We start with a nanobody modelled against the MntA family adenylyltransferase antitoxin of a type VII toxin-antitoxin system from Lysinibacillus.

Here is the target: MQRNWQKVVVEKLATAVKPAFVIVFGYYARGSAREDSDLDIAYFADKPLSSYERFLLAGEIAQACNVDIDLVDMKTVDTVFAAQIFSSGMVIDR

And here is the starting design: QVQLVESGGGLVQAGGSLRLSCAASGSISGFRYMGWYRQAPGKQRELVAAIKSSGETVYADSVKGRFTLSRDNAKNTVYLQMNSLKPEDTAVYYCNVRLREDYWGQGTQVTVSS

Predicted complex (target, then binder):
């Protein structure tokens, strides 16, 4: 795992979509991540990305951070999942 | 370590069909992503299609409606059904699987003649 992974995630997303905010959720937000855990990242942005574009961006970030990335667009999730992300996530960019 | 066995490439006339397979083996299973990239001469390698372990799929716009990706988790195998092939689909097709890092196949040539 890249030491400055939060900075890398924020910079890559800023370049790609200029998000209003970025949230880490799941095991990394809870401090229970293992070496094989995904880094779960949610973002909110006005600029749309297709599922194809988001998959490629996730791969770019994963390579730069040396960790598997699950990249979630907050505009594409249902209300229950959004509430879970907001309630348990850690904001890393505002 | 991961070993990828690709099959199903070849020469086909425009409008024809091919089915690519890629079986992943070794001491690792449960890949997060499995899929296919392709590279035509003088071009960059591009994503064709990928499938997550959840079953969620993504496709390049150029292949939507013509190519279908499927996955057999029990066999760690991914299949790419390529229908209505066009000369512009001519490329070396590479199997790709990911757990923490990417693993790549040797590539299989697909040639579509007009």
């Amino acid at each position: 795992m890249q030491r400055n992974w939060q900075k890398v995630v924020v910079e890559k997303l800023a370049t790609a979509v200029k998000p209003a905010f970025v949230i880490v959720f799941g095991y990394y937000a809870r401090g229970s991540a293992r070496e094989d855990s995904d880094l779960d990242i949610a973002y909110f942005a006005d600029k749309p990305l297709s599922s194809y574009e988001r998959f490629l961006l996730a791969g770019e970030i994963a390579q730069a951070c040396n960790v598997d990335i699950d990249l979630v667009d907050m505009k594409t999730v249902d209300t229950v999942f959004a509430a879970q992300i907001f309630s348990s996530g850690m904001v890393i960019d505002r | 370590q991961v070993q990828l066995v690709e099959s199903g490439g070849g020469l086909v006339q425009a409008g024809g069909s091919l089915r690519l397979s890629c079986a992943a083996s070794g001491s690792i299973s449960g890949f997060r992503y499995m899929g296919w990239y392709r590279q035509a001469p003088g071009k960059q390698r591009e994503l064709v299609a990928a499938i997550k372990s959840s079953g969620e799929t993504v496709y390049a716009d150029s292949v939507k409606g013509r190519f279908t990706l499927s996955r057999d988790n029990a066999k760690n195998t991914v299949y790419l059904q390529m229908n209505s092939l066009k000369p512009e689909d001519t490329a070396v097709y590479y199997c790709n699987v990911r757990l923490r890092e990417d693993y790549w196949g040797q590539g299989t040539q697909v040639t579509v003649s007009s």

Residues are numbered sequentially along each chain, not by an antibody scheme. Every structure and binding effect we discuss is computed, not measured.

The nanobody sits across two kinds of surface. One is a helical patch, where binder Tyr33, Leu47, Ala50 and Val58 gather around target Phe55, and binder Leu47 and Ala60 meet target Tyr52. The other is acidic: binder Arg32 forms salt bridges with target Asp38 and Asp70, and binder Lys52 also pairs with Asp70. From CDR3, Arg98 rests against target Gly59 and Arg100 reaches target Glu35. We compare each new design with the best so far, which we call the parent.

## Design 1: K52L

We begin with K52L in CDR2, and computed binding goes up. The lysine's salt bridge to target Asp70 gives way to a leucine contact with target Phe55. Nearby, binder Glu56 gains a hydrogen bond to target Ser51 and a salt bridge to target Arg54, and binder Val58 meets target Tyr52, while binder Tyr33 loses its hydrogen bond to the backbone of target Ile69. Perhaps an uncharged residue lets CDR2 settle better against the helix. This becomes the parent.

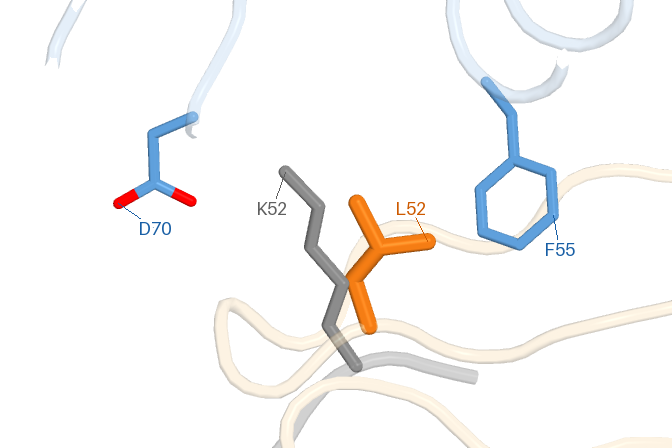
K52L with target Phe55 and Asp70, showing the old side chain in gray, the new one in orange and target residues in blue. Each close-up shows one of several predicted models, with close polar atoms joined by dashes; the discussion ignores those that don't recur across predictions.

## Design 2: R32Y

R32Y, in CDR1, is predicted to destabilize the complex severely. In the current parent, Arg32 pairs with target Asp38 and Asp68 and hydrogen-bonds to the backbone of target Ile69. With tyrosine, the nanobody cannot be placed reliably. A neutral ring is presumably a poor substitute for a positive charge among these carboxylates.

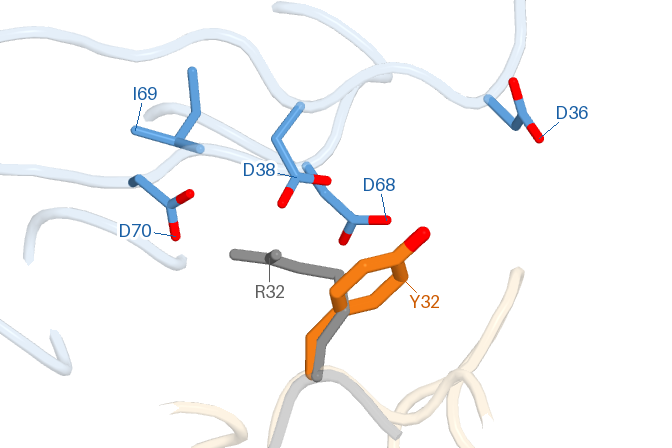
R32Y laid onto the parent's pose, with target Asp36, Asp38, Asp68, Ile69 and Asp70.

## Design 3: L52F

With L52F, predicted affinity decreases sharply. The parent's Leu52 leans on target Phe55, so you might imagine two rings stacking there, but no convincing complex emerges. One reading is that the space beside Phe55 cannot accommodate a rigid, bulky side chain.

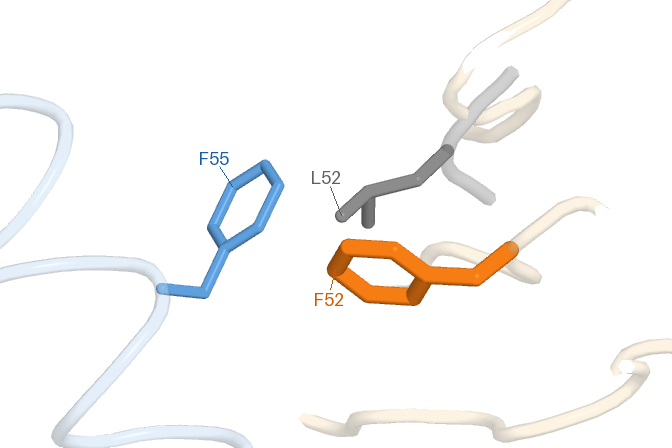
L52F beside target Phe55.

## Design 4: Y33D

Next comes Y33D in CDR1, which is predicted to be very damaging. The parent's tyrosine lies against target Phe55, and the variant has no dependable binding mode. Aspartate removes an aromatic surface and brings a charge toward a nonpolar ring, and either change could be costly.

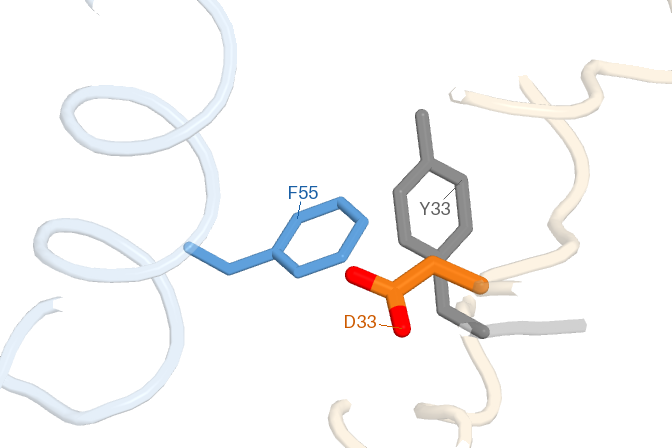
Y33D next to target Phe55.

## Design 5: R32F/R98K/L99I

When we combine R32F/R98K/L99I, computed binding goes down steeply. In the parent, Arg32 pairs with target Asp38 and Asp68, Arg98 also forms a salt bridge with Asp68, and Leu99 only grazes that residue. The variant's placement is unresolved. Losing the charge at binder position 32 is a plausible cause, given R32Y, but we cannot separate the three mutations.

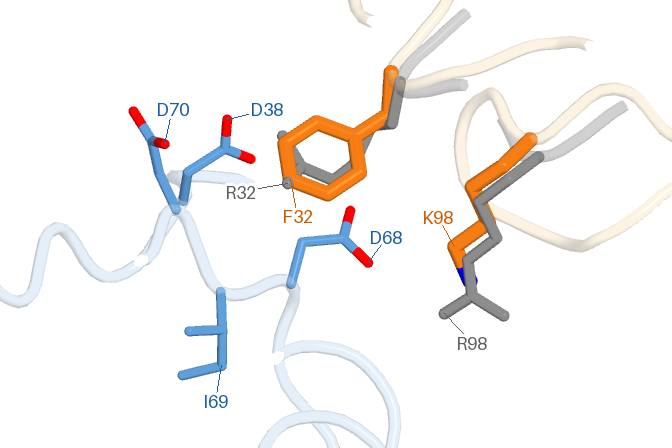
R32F/R98K with target Asp38, Asp68, Ile69 and Asp70.

## Design 6: V58R/R98K/L99R

For V58R/R98K/L99R, predicted affinity decreases greatly. The parent's Val58, in CDR2, nestles against target Ser51, Tyr52 and Phe55, while its Arg98 and Leu99 lie by target Asp68. We get no trustworthy arrangement for the variant. A long, charged arginine may fit the valine's site poorly, although the CDR3 mutations could also contribute.

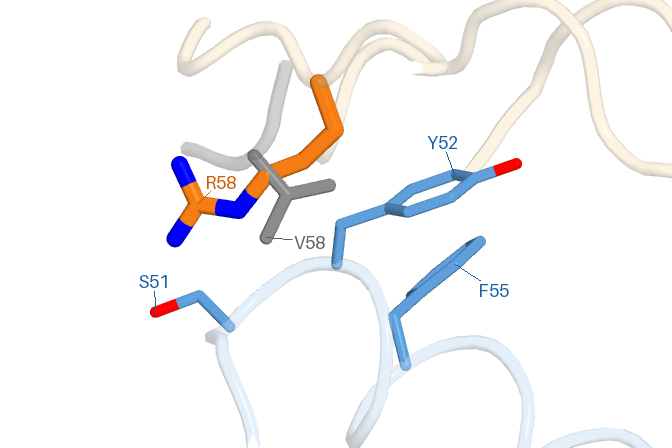
V58R facing target Ser51, Tyr52 and Phe55.

## Design 7: R98L

On its own, R98L is predicted to destabilize the complex. Leucine cannot keep the salt bridge to target Asp68 and merely brushes it. The nanobody shifts, and its Arg32 lets go of Asp68 too. Binder Tyr33 recovers its hydrogen bond to the backbone of target Ile69, and binder Leu99 meets target Phe55 and Ala58, but these gains apparently do not repay the lost polar contacts.

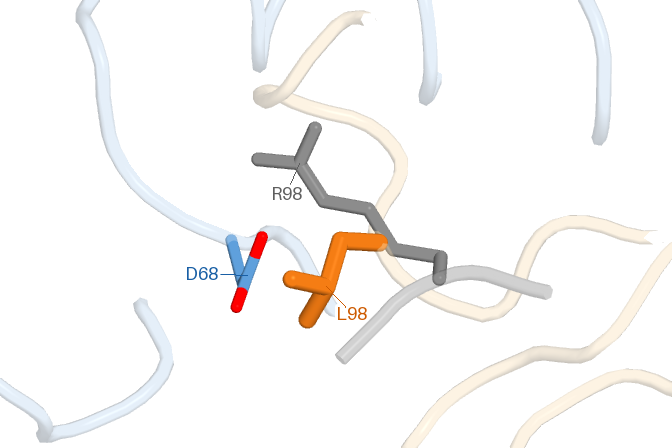
R98L beside target Asp68.

## Design 8: R100F

Further along CDR3, R100F sends computed binding far down. The parent's Arg100 makes only glancing contact with target Asp36, yet the phenylalanine variant finds no reliable seat. An oily ring may be unwelcome beside this acidic loop, but the contacts do not explain so large an effect.

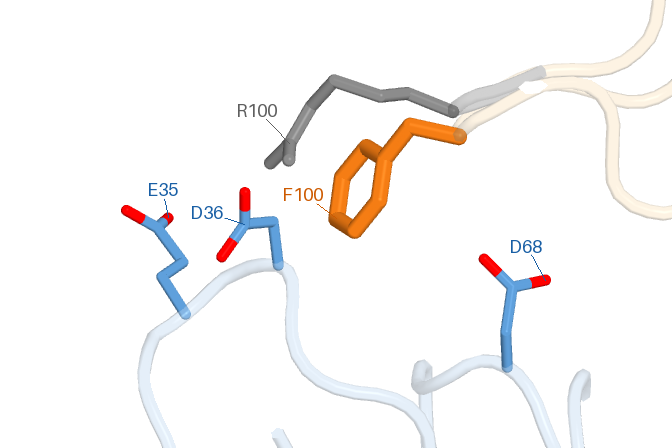
R100F laid onto the parent's pose, with target Glu35, Asp36 and Asp68.

## Design 9: R100K

At the same position, R100K is predicted to be tolerated, with essentially no change. Lysine gives up the faint touch on target Asp36 and holds no lasting contact. This suggests that a flexible, positive residue is enough here, without any particular pairing. We keep the parent and its arginine.

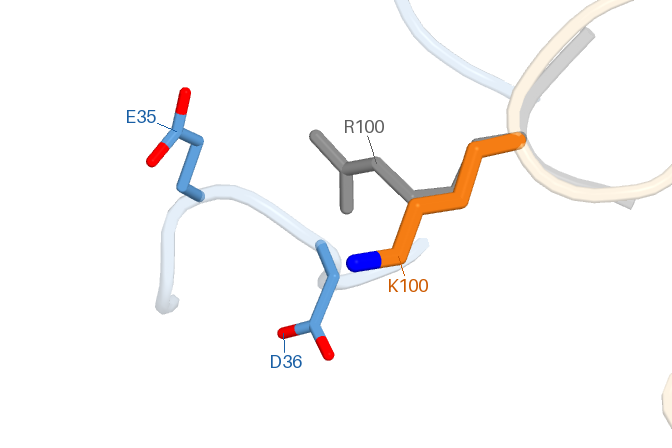
R100K near target Glu35 and Asp36.

## Design 10: Y33T

Y33T brings a large decrease in predicted affinity. The ring that met target Phe55 is gone, and the complex is no longer well defined. Threonine is neutral, so charge alone is unlikely to explain the earlier aspartate result. Both variants point to a need for the tyrosine's broad surface.

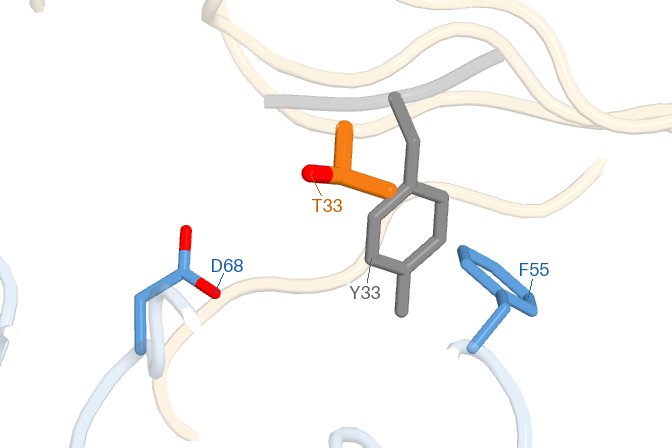
Y33T with target Phe55 and Asp68.

## Design 11: R98H

Now R98H, which is predicted to stabilize the complex. In place of the arginine's salt bridge, histidine hydrogen-bonds to target Asp68 and rests against it. Set beside the leucine result, this suggests that Asp68 favors a polar partner, and that a compact one can serve better than a long, charged one. Our new parent carries K52L/R98H.

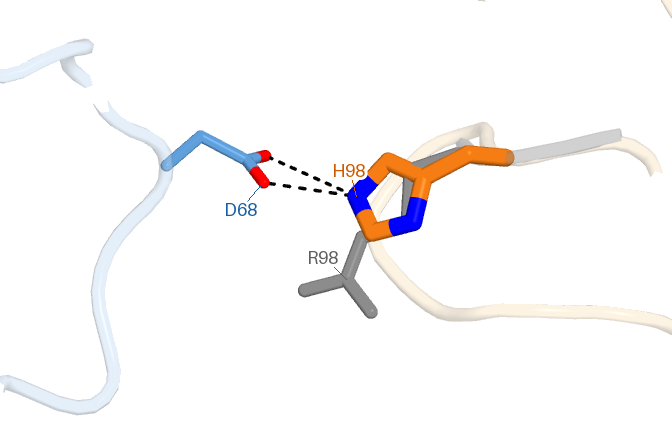
R98H next to target Asp68.

## Design 12: L52P/V58I/L99I

With L52P/V58I/L99I, computed binding stays about level. Binder Pro52 loses the leucine's contact with target Phe55. Binder Ile58 keeps target Tyr52 and Phe55 but not Ser51, and binder Ile99 skims target Asp68 as leucine did. The contact from position 52 may be dispensable, though opposing effects could be cancelling. These mutations are not carried forward.

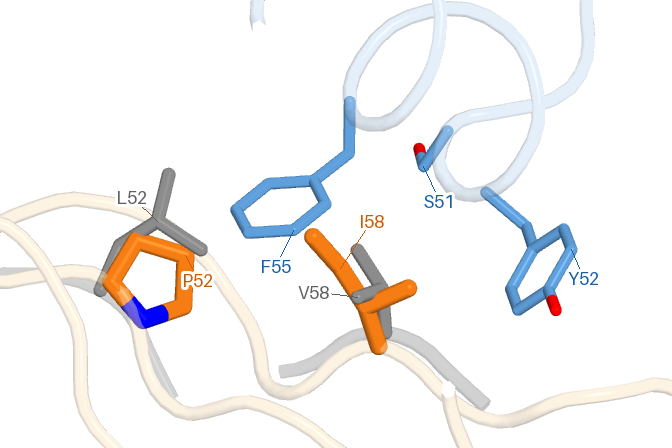
L52P/V58I with target Ser51, Tyr52 and Phe55.

## Design 13: L52W

L52W is predicted to be strongly damaging. Where leucine fitted against target Phe55, tryptophan leaves us without a credible bound structure. This echoes the phenylalanine result and supports the idea of a size limit at binder position 52.

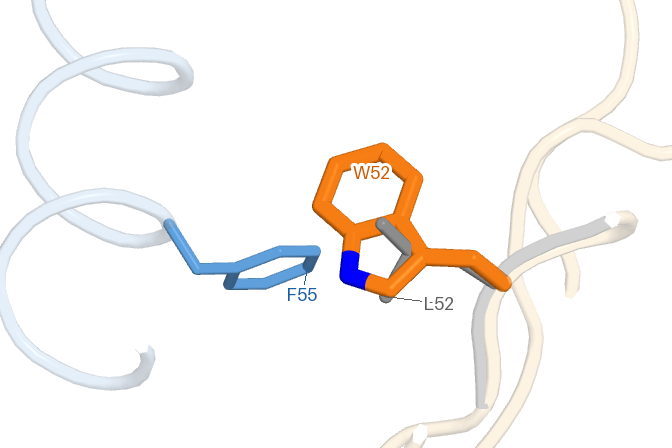
L52W laid onto the parent's pose, beside target Phe55.

## Design 14: M34I

M34I, in CDR1, leaves predicted affinity about where it was. Neither methionine nor isoleucine steadily touches the target, which probably explains why this exchange of nonpolar residues matters so little. Binder Arg100 gains firmer contact with target Asp36, without evident benefit. The parent stands.

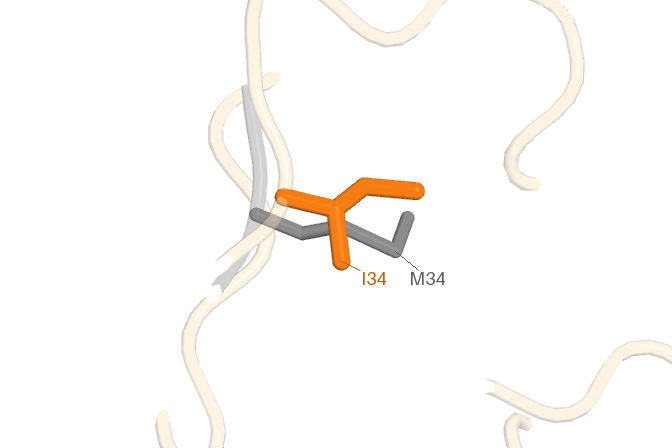
M34I, with no target residue close enough to be drawn.

## Design 15: R32K/Y59Q/L99R

The combination R32K/Y59Q/L99R is predicted to be advantageous. Binder Lys32 forms salt bridges with target Asp38 and Asp70, where arginine paired with Asp38 and Asp68. It still lies against Asp68 and hydrogen-bonds to the backbone of target Ile69. Binder Gln59, like the tyrosine before it, hardly reaches target Tyr52. Binder Arg99 loses the leucine's light touch on Asp68, while binder Arg100 settles against target Asp36.

The rearranged salt bridges may help, as may the extra positive charge near an acidic surface, but no single mutation can take the credit. All three pass into the new parent.

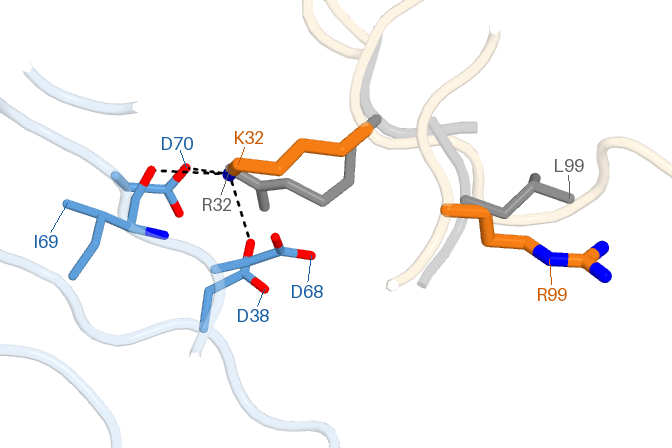
R32K/L99R with target Asp38, Asp68, Ile69 and Asp70.

## Design 16: V58E

Computed binding goes down sharply with V58E. The valine sat against target Ser51 and Phe55. Glutamate leaves Phe55 for target Ser50, Ser51 and Tyr52, hydrogen-bonding to the Ser51 backbone, and the nanobody moves. Binder Tyr33 picks up target Ala58 and the Leu71 backbone, and binder Lys32 shifts its packing from target Asp68 to Asp70. Meanwhile, binder Leu52 loses Phe55 and His98 loses its hydrogen bond to Asp68. A charge here seems to disturb both halves of the interface.

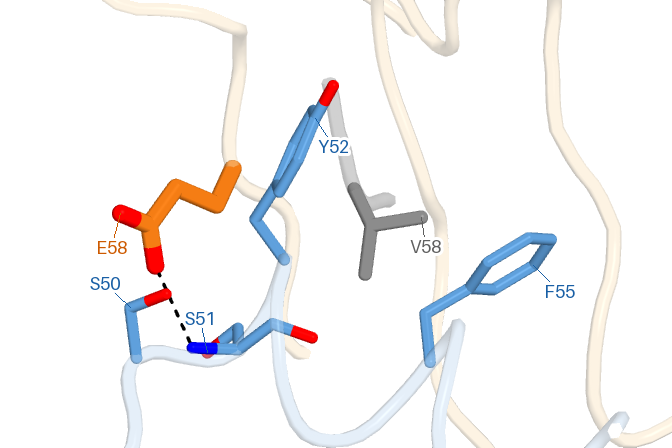
V58E with target Ser50, Ser51, Tyr52 and Phe55.

## Design 17: L52Q

L52Q is predicted to be tolerated, with no clear gain or loss. Glutamine lies against target Phe55 much as leucine does. Since glutamine is polar, we can infer that modest size and lack of charge matter more here than hydrophobicity. The parent keeps its leucine.

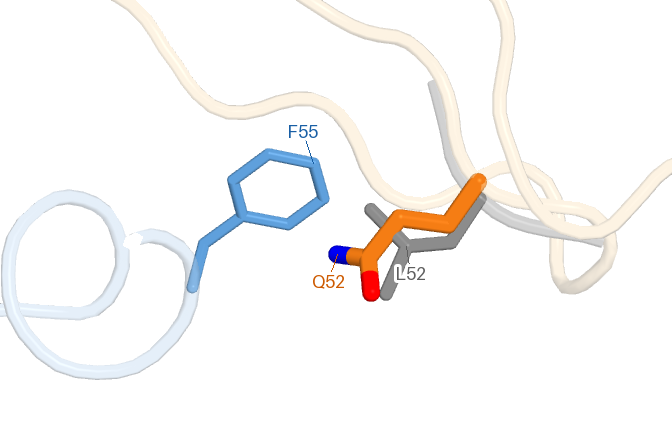
L52Q beside target Phe55.

## Design 18: V58F

With V58F, predicted affinity decreases markedly. The parent's small, branched valine fits against target Ser51 and Phe55, whereas the phenylalanine variant cannot be positioned with any certainty. Being nonpolar is apparently not enough, and the ring is probably too large for the site.

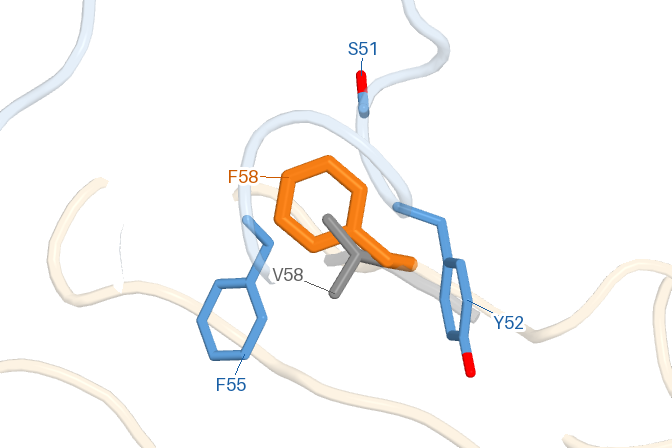
V58F laid onto the parent's pose, with target Ser51, Tyr52 and Phe55.

## What this target wants

The best design overall is design 15, which carries R32K/K52L/Y59Q/R98H/L99R relative to the start. Its predicted affinity is far higher than that of the starting nanobody, and its interface is modelled with moderate confidence.

Here is its sequence: QVQLVESGGGLVQAGGSLRLSCAASGSISGFKYMGWYRQAPGKQRELVAAILSSGETVQADSVKGRFTLSRDNAKNTVYLQMNSLKPEDTAVYYCNVHRREDYWGQGTQVTVSS

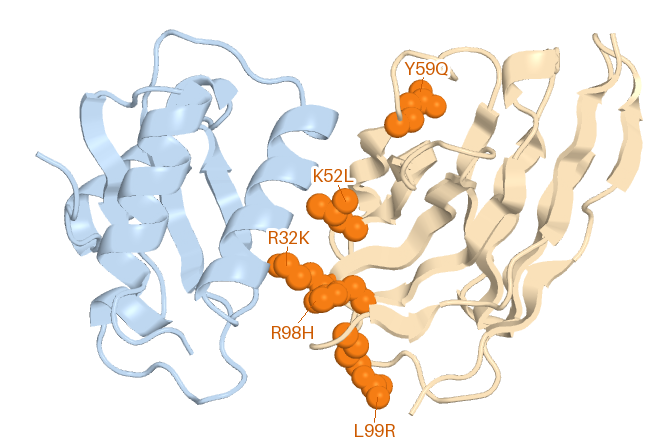
The whole final complex, with the target in pale blue, the binder in pale orange and the side chains that differ from the start as orange spheres.

The predictions favor a close fit around target Phe55, supplied by binder Tyr33, Leu47, Ala50, Leu52 and Val58. Framework Leu47 and Ala60 also hold target Tyr52, though these two and Ala50 are never varied. On the binder, position 33 prefers its tyrosine to small polar residues. Position 52 suits a medium-sized, uncharged side chain such as leucine or glutamine, and position 58 suits valine or perhaps isoleucine.

Against target Asp38, Asp68 and Asp70, the predictions favor lysine or arginine at binder position 32 and a hydrogen-bonding partner at 98, where histidine does best. Near target Asp36, either arginine or lysine serves at binder position 100. They steer us away from aromatic rings at binder positions 32, 52, 58 and 100, from charge at 58, and from leucine at 98.